# Fitting a nanobody to a single-stranded DNA-binding protein

A phenylalanine juts from a strand of our target, a single-stranded DNA-binding protein from Actinomycetes, offering a flat, oily ring beside a helix that carries two glutamates. The binder facing it is a nanobody of 116 residues. Every structure and outcome here is computed rather than measured, resting on a model's judgement of the interface.

Target sequence: MAQGEVNVTIVGNLVADPELRFTPNGVAVTSFRVASTSKKYDSRSNQWVDGDAVFLQCNIWHQAAENVAESLTKGMRVIVTGRLRQRSYETREGEKCTVMELEADEVGPSLRYASASVMRNERNSGGNGVGSQPSTGGFGGQVSQPQSGGQSQGSDGWNNPAPLGDDNPPW

Starting nanobody: QLQLVESGGGLVQAGGSLRLSCTASGSTTGSGWFRQGPGKEREFVAYIRTRSGSTYYADSVKGRFTISRDNAKNTLYLQMNSLKSEDTAVYYCAAPTPADEDNFVWGKGTRVTVSS

Predicted complex (target, then binder):
Amino acid sequence: MAQGEVNVTIVGNLVADPELRFTPNGVAVTSFRVASTSKKYDSRSNQWVDGDAVFLQCNIWHQAAENVAESLTKGMRVIVTGRLRQRSYETREGEKCTVMELEADEVGPSLRYASASVMRNERNSGGNGVGSQPSTGGFGGQVSQPQSGGQSQGSDGWNNPAPLGDDNPPW
Amino acid sequence: QLQLVESGGGLVQAGGSLRLSCTASGSTTGSGWFRQGPGKEREFVAYIRTRSGSTYYADSVKGRFTISRDNAKNTLYLQMNSLKSEDTAVYYCAAPTPADEDNFVWGKGTRVTVSS
């Protein structure tokens, strides 16, 4: 955790389908909004009722953005972790506005009330011809092994740095 | 290894139609189209996920353009209908590489000119 970062975990429901967009350079970003509603006891009705909701705008980048947009839909309960950011801007009337956004590191469906089937993304079928990547950003083309659960650390140093220090989505 | 070759660009009158193709040398998890008009920044047009077939469109082209894919031929299509002069651009095919899923590989582009 870098100094000054506010790490947040929110669990709640998607208020709309995630929206996938691309920067001019082809970087994927998916935006979605999570509603987390507390419960409170209403002594007059002797029942638990919905309390206040927290709404949080979330962004996730790169391959995960495409996966989220394909996998999650409005109403699904999700777990999101990331770093909280505050942005301020002025409207054309000169009014200052402040918005809170979550730059997501991880997003997943909550399995508290549901089950899921998970499909792995397809991997490069290039085999062991490591130097044989003719037109891509170079490395052994072998990938796709089940040992990918052995984590990319077996392939360490070939990952690009996480881009999450980047600017906000282009909108 | 991944190479993308676009075709199908040309000159067309406003209101007309054009179909672009992009052939990929290998499989991808998704592929799509971007365009760059004269003096403008490159912008997203459409994207399709290979397995699910889910499609995504820029607002400026929704209802007029249709992206599709023939998985057997590794070929991506963009059907462009009701073309407008603002659709004039170089159209690029793009796809993530297996080696660098965070970045796209780009084709060389095919020019589309819409005359009024």
């Amino acid at each position: 955790m870098a100094q000054g970062e506010v790490n947040v975990t929110i669990v709640g429901n998607l208020v709309a389908d995630p929206e996938l967009r691309f920067t001019p350079n082809g970087v994927a970003v998916t935006s979605f909004r999570v509603a987390s509603t507390s419960k409170k006891y209403d002594s007059r009705s002797n029942q638990w009722v919905d309390g206040d909701a927290v709404f949080l705008q979330c962004n996730i980048w790169h391959q995960a953005a495409e996966n989220v947009a394909e996998s999650l839909t409005k109403g699904m309960r999700v777990i999101v972790t990331g770093r909280l950011r505050q942005r301020s801007y002025e409207t054309r009337e000169g009014e200052k506005c402040t918005v809170m956004e979550l730059e997501a590191d991880e997003v997943g469906p909550s399995l508290r009330y549901a089950s899921a089937s998970v499909m792995r993304n397809e991997r490069n079928s290039g085999g062991n011809g490591v130097g044989s990547q003719p037109s891509t950003g170079g490395f052994g083309g072998q990938v796709s092994q089940p040992q990918s659960g052995g984590q990319s650390q077996g392939s360490d140093g070939w990952n690009n740095p996480a881009p999450l220090g980047d600017d906000n989505p282009p909108w | 290894q991944l190479q993308l070759v676009e075709s199908g660009g040309g000159l067309v009158q406003a209101g007309g139609s054009l179909r672009l193709s992009c052939t990929a040398s290998g499989s991808t998890t998704g592929s799509g189209w971007f365009r760059q008009g004269p003096g403008k920044e490159r912008e997203f047009v459409a994207y399709i996920r290979t397995r699910s077939g889910s499609t995504y469109y820029a607002d400026s082209v929704k209802g007029r353009f249709t992206i599709s894919r023939d998985n057997a031929k590794n070929t991506l299509y963009l059907q462009m209908n009701s073309l407008k002069s603002e659709d004039t651009a170089v159209y690029y095919c793009a796809a993530p590489t297996p080696a660098d899923e965070d970045n796209f590989v780009w084709g060389k582009g095919t020019r589309v000119t819409v005359s009024s």

Numbering runs sequentially along each chain, with no antibody scheme. At the start, the binder's F34, F44, Y47 and F104 surround that ring, target F22, while its Y47, R49 and S52 meet the glutamates, target E66 and E70. Each step makes one or more swaps in the incumbent, the best nanobody so far.

## 1. S27→N and Y47→E

How do S27→N and Y47→E rate as a change to binding?

Result: Very harmful, the prediction says. Binder Y47 rests against target F22 and hydrogen-bonds to E66, whereas binder S27 has no lasting partner. The variant cannot be placed reliably. Trading a ring for a negative charge beside a glutamate is a plausible cause, though the swaps are not separated.

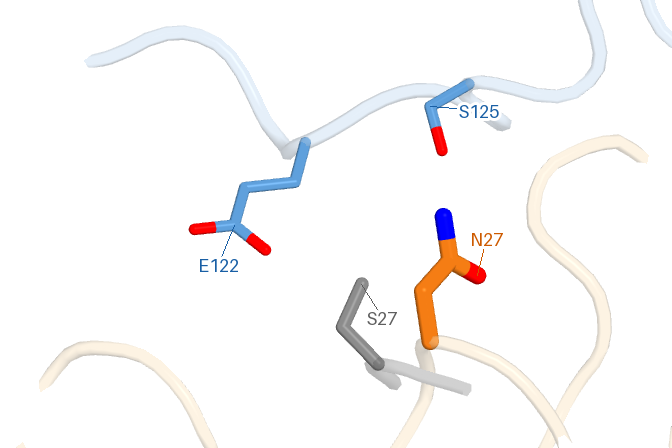
S27→N laid onto the earlier pose, with the old side chain gray, the new one orange, and target E122 and S125 blue. Dashes in these pictures mark polar contacts in a single prediction; the text follows the consensus of the predictions, so the two can differ.

## 2. R49→Y and D100→N

Does the nanobody bind better with R49→Y and D100→N?

Result: No, it is predicted to bind far worse. Binder R49 forms salt bridges with target E66 and E70 and a hydrogen bond with N67; binder D100 holds nothing consistently. No trustworthy pose emerges for the variant, perhaps because tyrosine cannot supply the positive charge those glutamates attract.

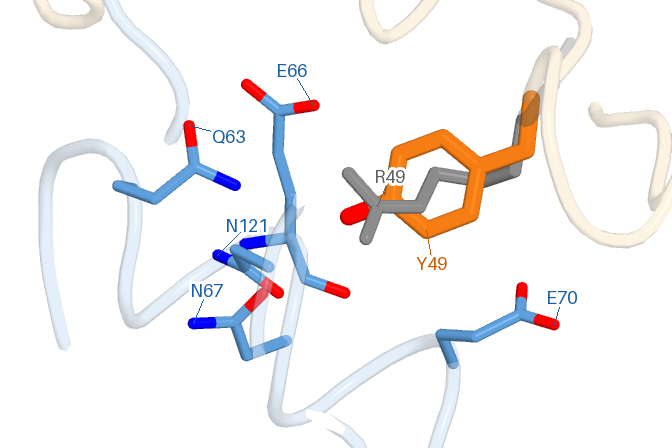
R49→Y beside target Q63, E66, N67 and E70.

## 3. A99→L and D100→W

Are A99→L and D100→W affinity-enhancing, reducing or neutral?

Result: Neutral, as modelled. Neither position in the binder's third binding loop keeps hold of the target, before or after. The pose moves and adds hydrogen bonds from binder Q1 and R42 to target G126 and N25, but the incumbent stays.

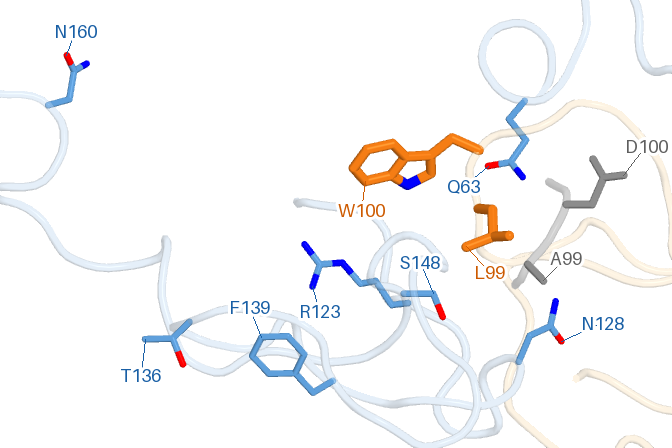
A99→L and D100→W with target residues including Q63, R123 and F139.

## 4. Y47→L and A99→S

What do Y47→L and A99→S do for binding?

Result: Harm is predicted. Leucine keeps some of binder Y47's oily character but has neither its ring to set against target F22 nor its hydroxyl for E66. Binder A99 has no stable contact to lose, so suspicion falls on the leucine, although the new pose is too uncertain to inspect.

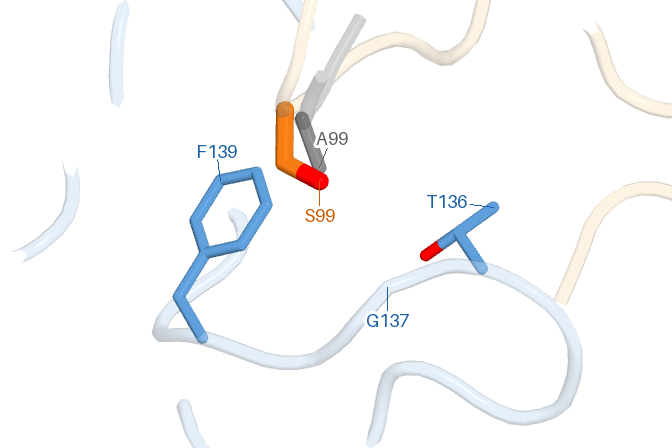
A99→S laid onto the earlier pose, near target T136, G137 and F139.

## 5. P98→H and E101→T

Is binding stronger with P98→H and E101→T?

Result: No, it is computed to be about the same. Histidine keeps the proline's contact with target N124 and adds S125, while threonine only grazes target Q63, where the glutamate sits snugly. In the shifted pose, binder S27 also hydrogen-bonds to target N124. Gains and losses may cancel.

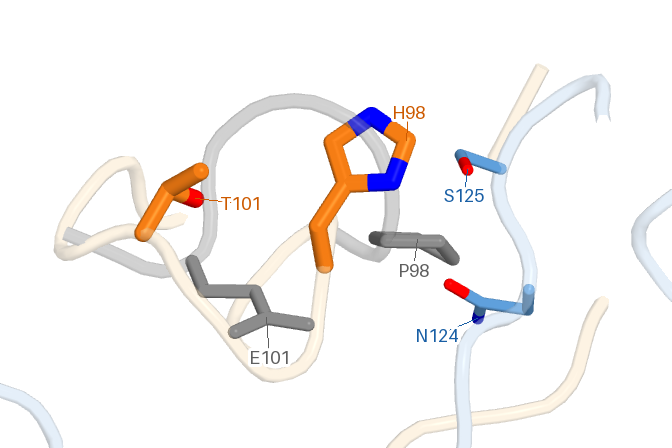
P98→H and E101→T near target N124 and S125, with the old binder laid onto the new pose.

## 6. D102→N and N103→S

Which affinity category fits D102→N and N103→S?

Result: Affinity-neutral, by prediction. Asparagine leans on target H62 just as aspartate does, suggesting that this contact needs no charge. Binder position 103 finds no regular partner either way, and the starting design remains the incumbent.

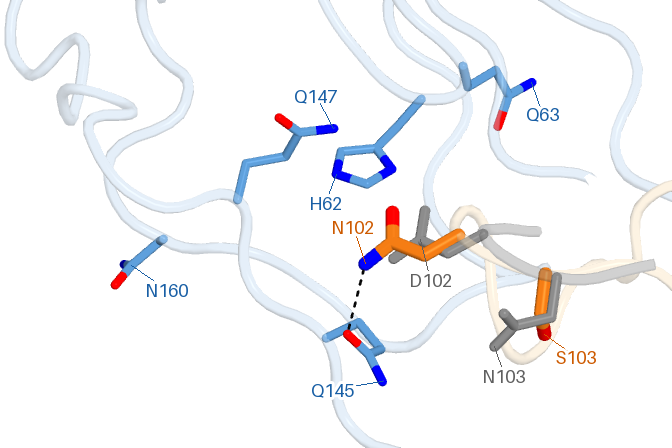
D102→N and N103→S with target residues including H62 and Q63.

## 7. R51→N and S54→K

How should we rate R51→N and S54→K?

Result: Beneficial to predicted binding. Binder position 51 nearly lets go of target M119. Meanwhile position 54, which only brushes target E70 as serine, hydrogen-bonds to the backbone of target A69 as lysine. Lysine's reach may be what helps, but the pose shifts and neither swap is tested alone. Both carry forward.

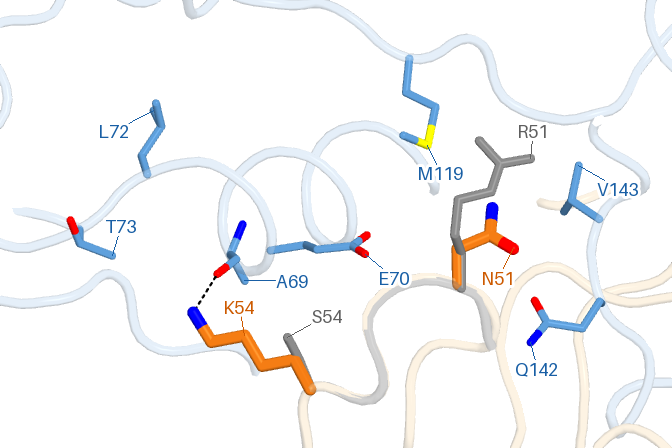
R51→N and S54→K near target A69, E70 and M119, with the old binder laid onto the new pose.

## 8. S31→L and Y47→I

Do S31→L and Y47→I make a better binder?

Result: No, a far worse one is predicted. Binder S31 has no settled contact, but Y47 spans target F22 and E66. The variant has no dependable pose. As with leucine at 47, a side chain lacking both ring and hydroxyl seems a poor fit for this partly polar spot.

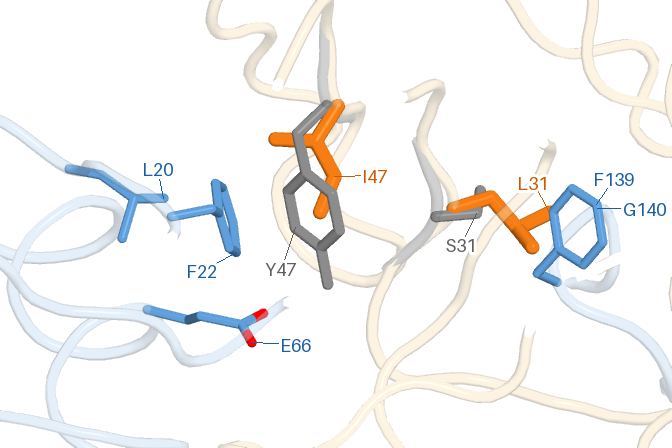
Y47→I and S31→L laid onto the earlier pose, near target L20, F22, E66 and F139.

## 9. P96→K

Does P96→K enhance affinity, reduce it or leave it alone?

Result: It greatly enhances predicted affinity. The proline has no lasting contact, while lysine forms a salt bridge with target E66. This swap comes alone, so it earns the credit, probably through that charge pairing.

The pose adjusts too. Binder Y47 gains target L20, binder R49 gives up its packing against target E66 and its bond to N67, and binder S52 eases away from target E70. Binder D59 also nears the like-charged target E19. K96 joins the incumbent.

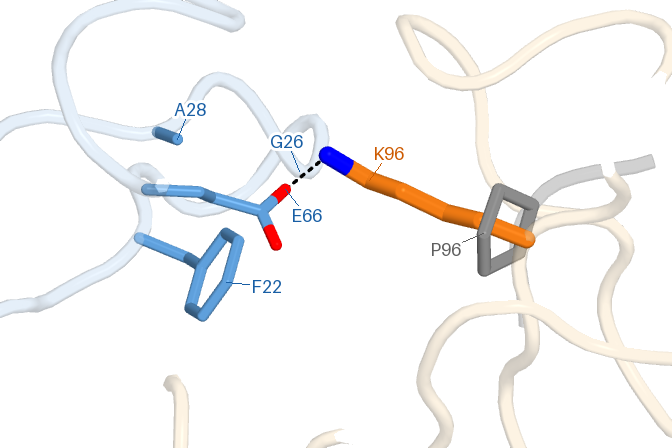
P96→K near target F22, G26, A28 and E66, with the old binder laid onto the new pose.

## 10. S31→T

How does S31→T rate as a modification?

Result: Neutral for binding, as computed. Threonine adds a methyl group, but neither side chain engages the target consistently. Binder W106 settles against target G26 as the pose moves, to no clear benefit.

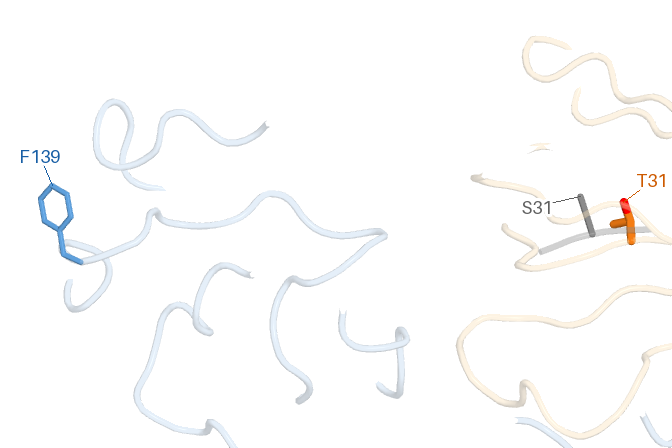
S31→T beside target F139.

## 11. N51→I and E101→L

Does the nanobody hold on better with N51→I and E101→L?

Result: No, about the same is expected. Binder position 51 stays free of regular contacts. Leucine at 101 still lies against target Q63 but loses the glutamate's hydrogen bond to it, suggesting that bond is dispensable. Neither swap is kept here.

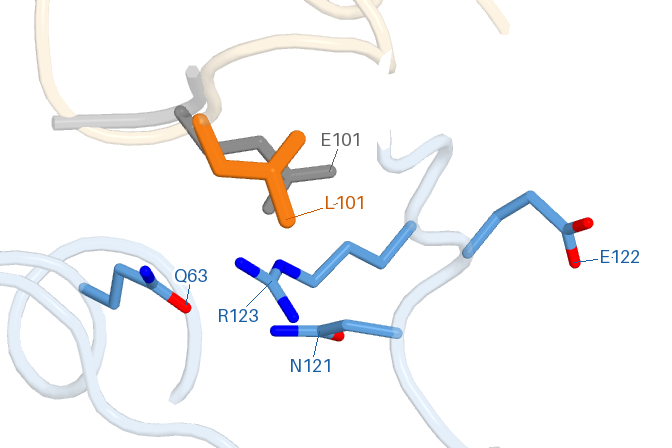
E101→L with target Q63, N121, E122 and R123.

## 12. T55→P and K96→P

How would you classify T55→P and K96→P for affinity?

Result: Affinity-reducing, in the model. Restoring proline at 96 removes its salt bridge to target E66, the likeliest cause, since binder position 55 has no firm contact in either form. Binder E101 also loses its hydrogen bond to target Q63 and approaches the like-charged E66. New contacts between binder D102 and target H62 do not make up the difference.

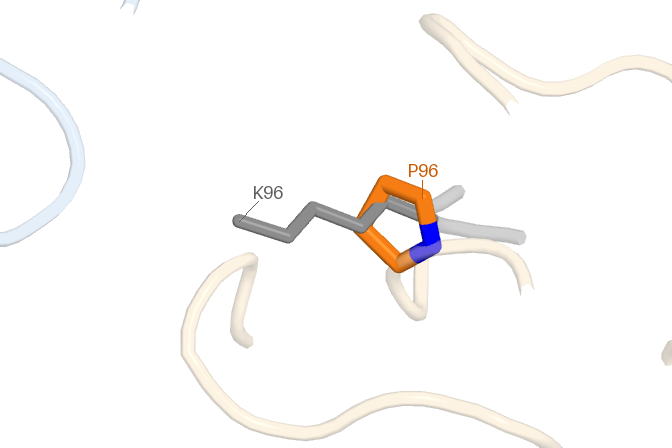
K96→P with the old binder laid onto the new pose and no target residue close enough to draw.

## 13. T55→P and E101→L

What is the verdict on T55→P with E101→L?

Result: Beneficial, by predicted binding. Leucine sits against target Q63 without the glutamate's hydrogen bond, and binder position 55 still has no partner. As the pose shifts, binder Y56 gains a hydrogen bond to target E70, binder R49 loses its salt bridge there, and binder D102 meets target Q63.

Each swap has appeared in another pair without a gain, so neither can claim this one, and the contacts do not clearly explain it. Both enter the incumbent.

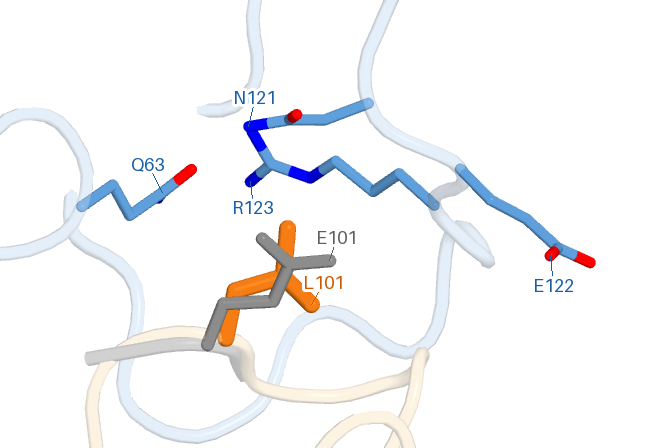
E101→L beside target Q63, N121, E122 and R123.

## 14. R49→K and N51→Y

Is the target bound more tightly with R49→K and N51→Y?

Result: No, predicted binding is about the same. Lysine preserves the arginine's salt bridge to target E66 and its contact with E70, which suggests that positive charge is what counts at 49. Tyrosine at 51 loses only a faint touch on target E122. The incumbent stands.

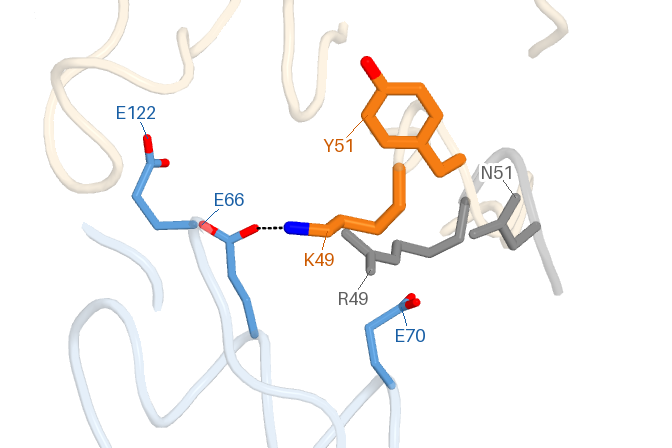
R49→K and N51→Y with target E66, E70 and E122.

## 15. Y56→K and D102→N

Where do Y56→K and D102→N fall: enhancing, reducing or neutral?

Result: They reduce modelled affinity. Lysine at 56 still touches target L20 and A69, but trades the tyrosine's hydrogen bond to E70 for one to the A69 backbone. Binder S52 and K54 lose their existing hydrogen bonds, although K54 and R49 find new ones. Position 102 goes from resting on target Q63 to bonding with its backbone and with D167, and touching L164. Since D102→N is tolerated in step 6, the lost tyrosine is the likelier cause.

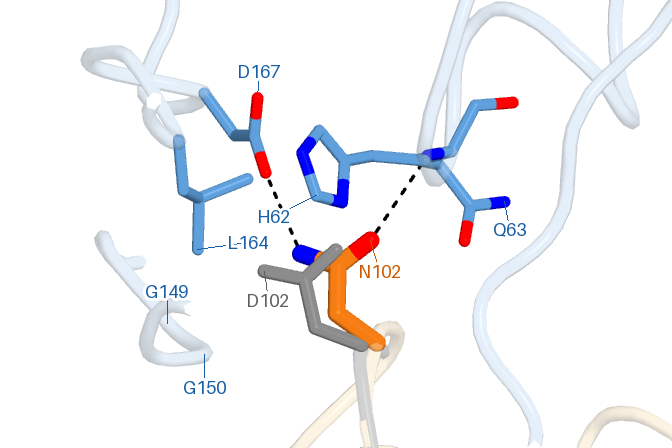
D102→N near target H62, Q63, L164 and D167, with the old binder laid onto the new pose.

## 16. L101→Q and D102→S

How do L101→Q and D102→S rate for binding?

Result: Neutral, the computation suggests. Glutamine replaces leucine's packing with hydrogen bonds to target Q63 and the E122 backbone, while serine leaves Q63 and just skims target D167. Binder K62 gains a salt bridge to target E19, yet these polar contacts do not unseat the incumbent.

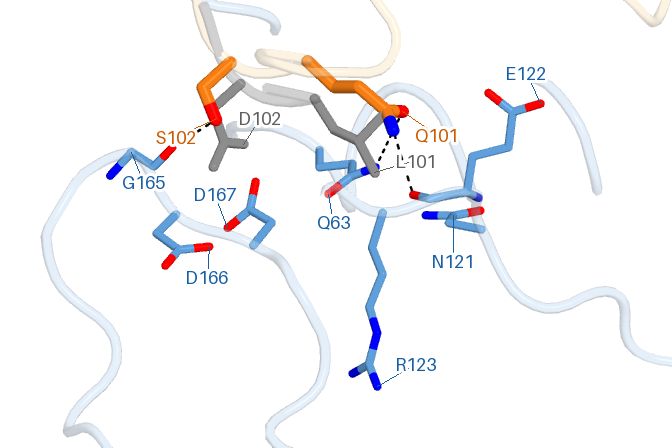
L101→Q and D102→S with target residues including Q63, E122 and D167.

## 17. K96→P and A99→E

Does binding improve with K96→P and A99→E?

Result: No, it is predicted to be far worse. The bridge from binder K96 to target E66 disappears again, and position 99 loses a light touch on target N124. Binder R49 regains its bridge to target E70, but binder Y56 moves its bond to that residue's backbone, and binder D102 leaves target Q63. Given step 9, the missing lysine probably dominates.

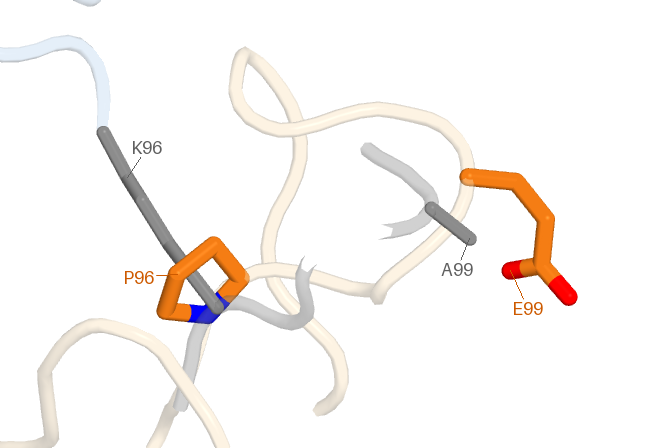
K96→P and A99→E with the old binder laid onto the new pose and no target residue near enough to show.

## 18. Y47→R and N51→Q

Are Y47→R and N51→Q affinity-enhancing, reducing or neutral?

Result: Strongly reducing, as predicted. Arginine keeps contact with target F22 and forms a salt bridge with E66, but loses L20. Glutamine trades a glancing contact with target E122 for M119 and the R120 backbone. Binder R49 switches its bridge from target E66 to E70, while binder F44 and K54 lose target R21 and A69. Another positive charge seems unable to replace the tyrosine's fit.

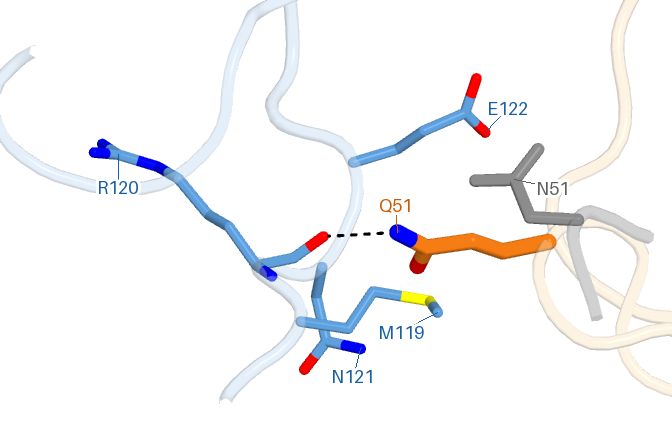
N51→Q near target M119, R120, N121 and E122, with the old binder laid onto the new pose.

## What this target wants

The best design is the incumbent from step 13. It carries R51→N, S54→K, T55→P, P96→K and E101→L, has a confidently modelled interface, and is predicted to bind far better than the start.

Final nanobody: QLQLVESGGGLVQAGGSLRLSCTASGSTTGSGWFRQGPGKEREFVAYIRTNSGKPYYADSVKGRFTISRDNAKNTLYLQMNSLKSEDTAVYYCAAKTPADLDNFVWGKGTRVTVSS

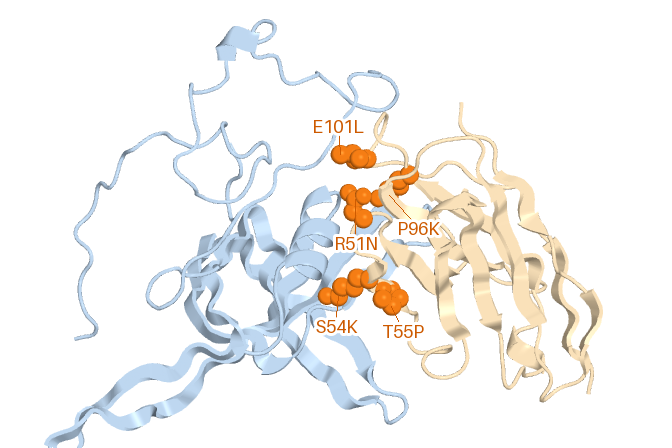
The final complex, with the target pale blue, the binder pale orange and side chains that differ from the start as orange spheres.

The predictions favor an aromatic cradle around target F22, made of binder F34, F44, Y47 and F104. Of these only Y47 is varied, and every variant replacing it fares worse, though always alongside a second swap. Tyrosine appears to suit the spot because its ring covers target L20 and F22 while its hydroxyl reaches E66.

Facing the target's acidic helix, they favor long, positive side chains: lysine at binder position 96, the one gain traced to a single swap, and arginine or lysine at 49. Binder S52, K54 and Y56 add hydrogen bonds to target A69 and E70. Proline at 55 with leucine at 101 is favored as a pair, while binder positions 51 and 98 to 103 tolerate a range of side chains.

The swaps to avoid, on these predictions, are those that remove the binder's positive charge at 49 or 96, or its tyrosine at 47 and probably 56, even when the replacement offers a new bond of its own.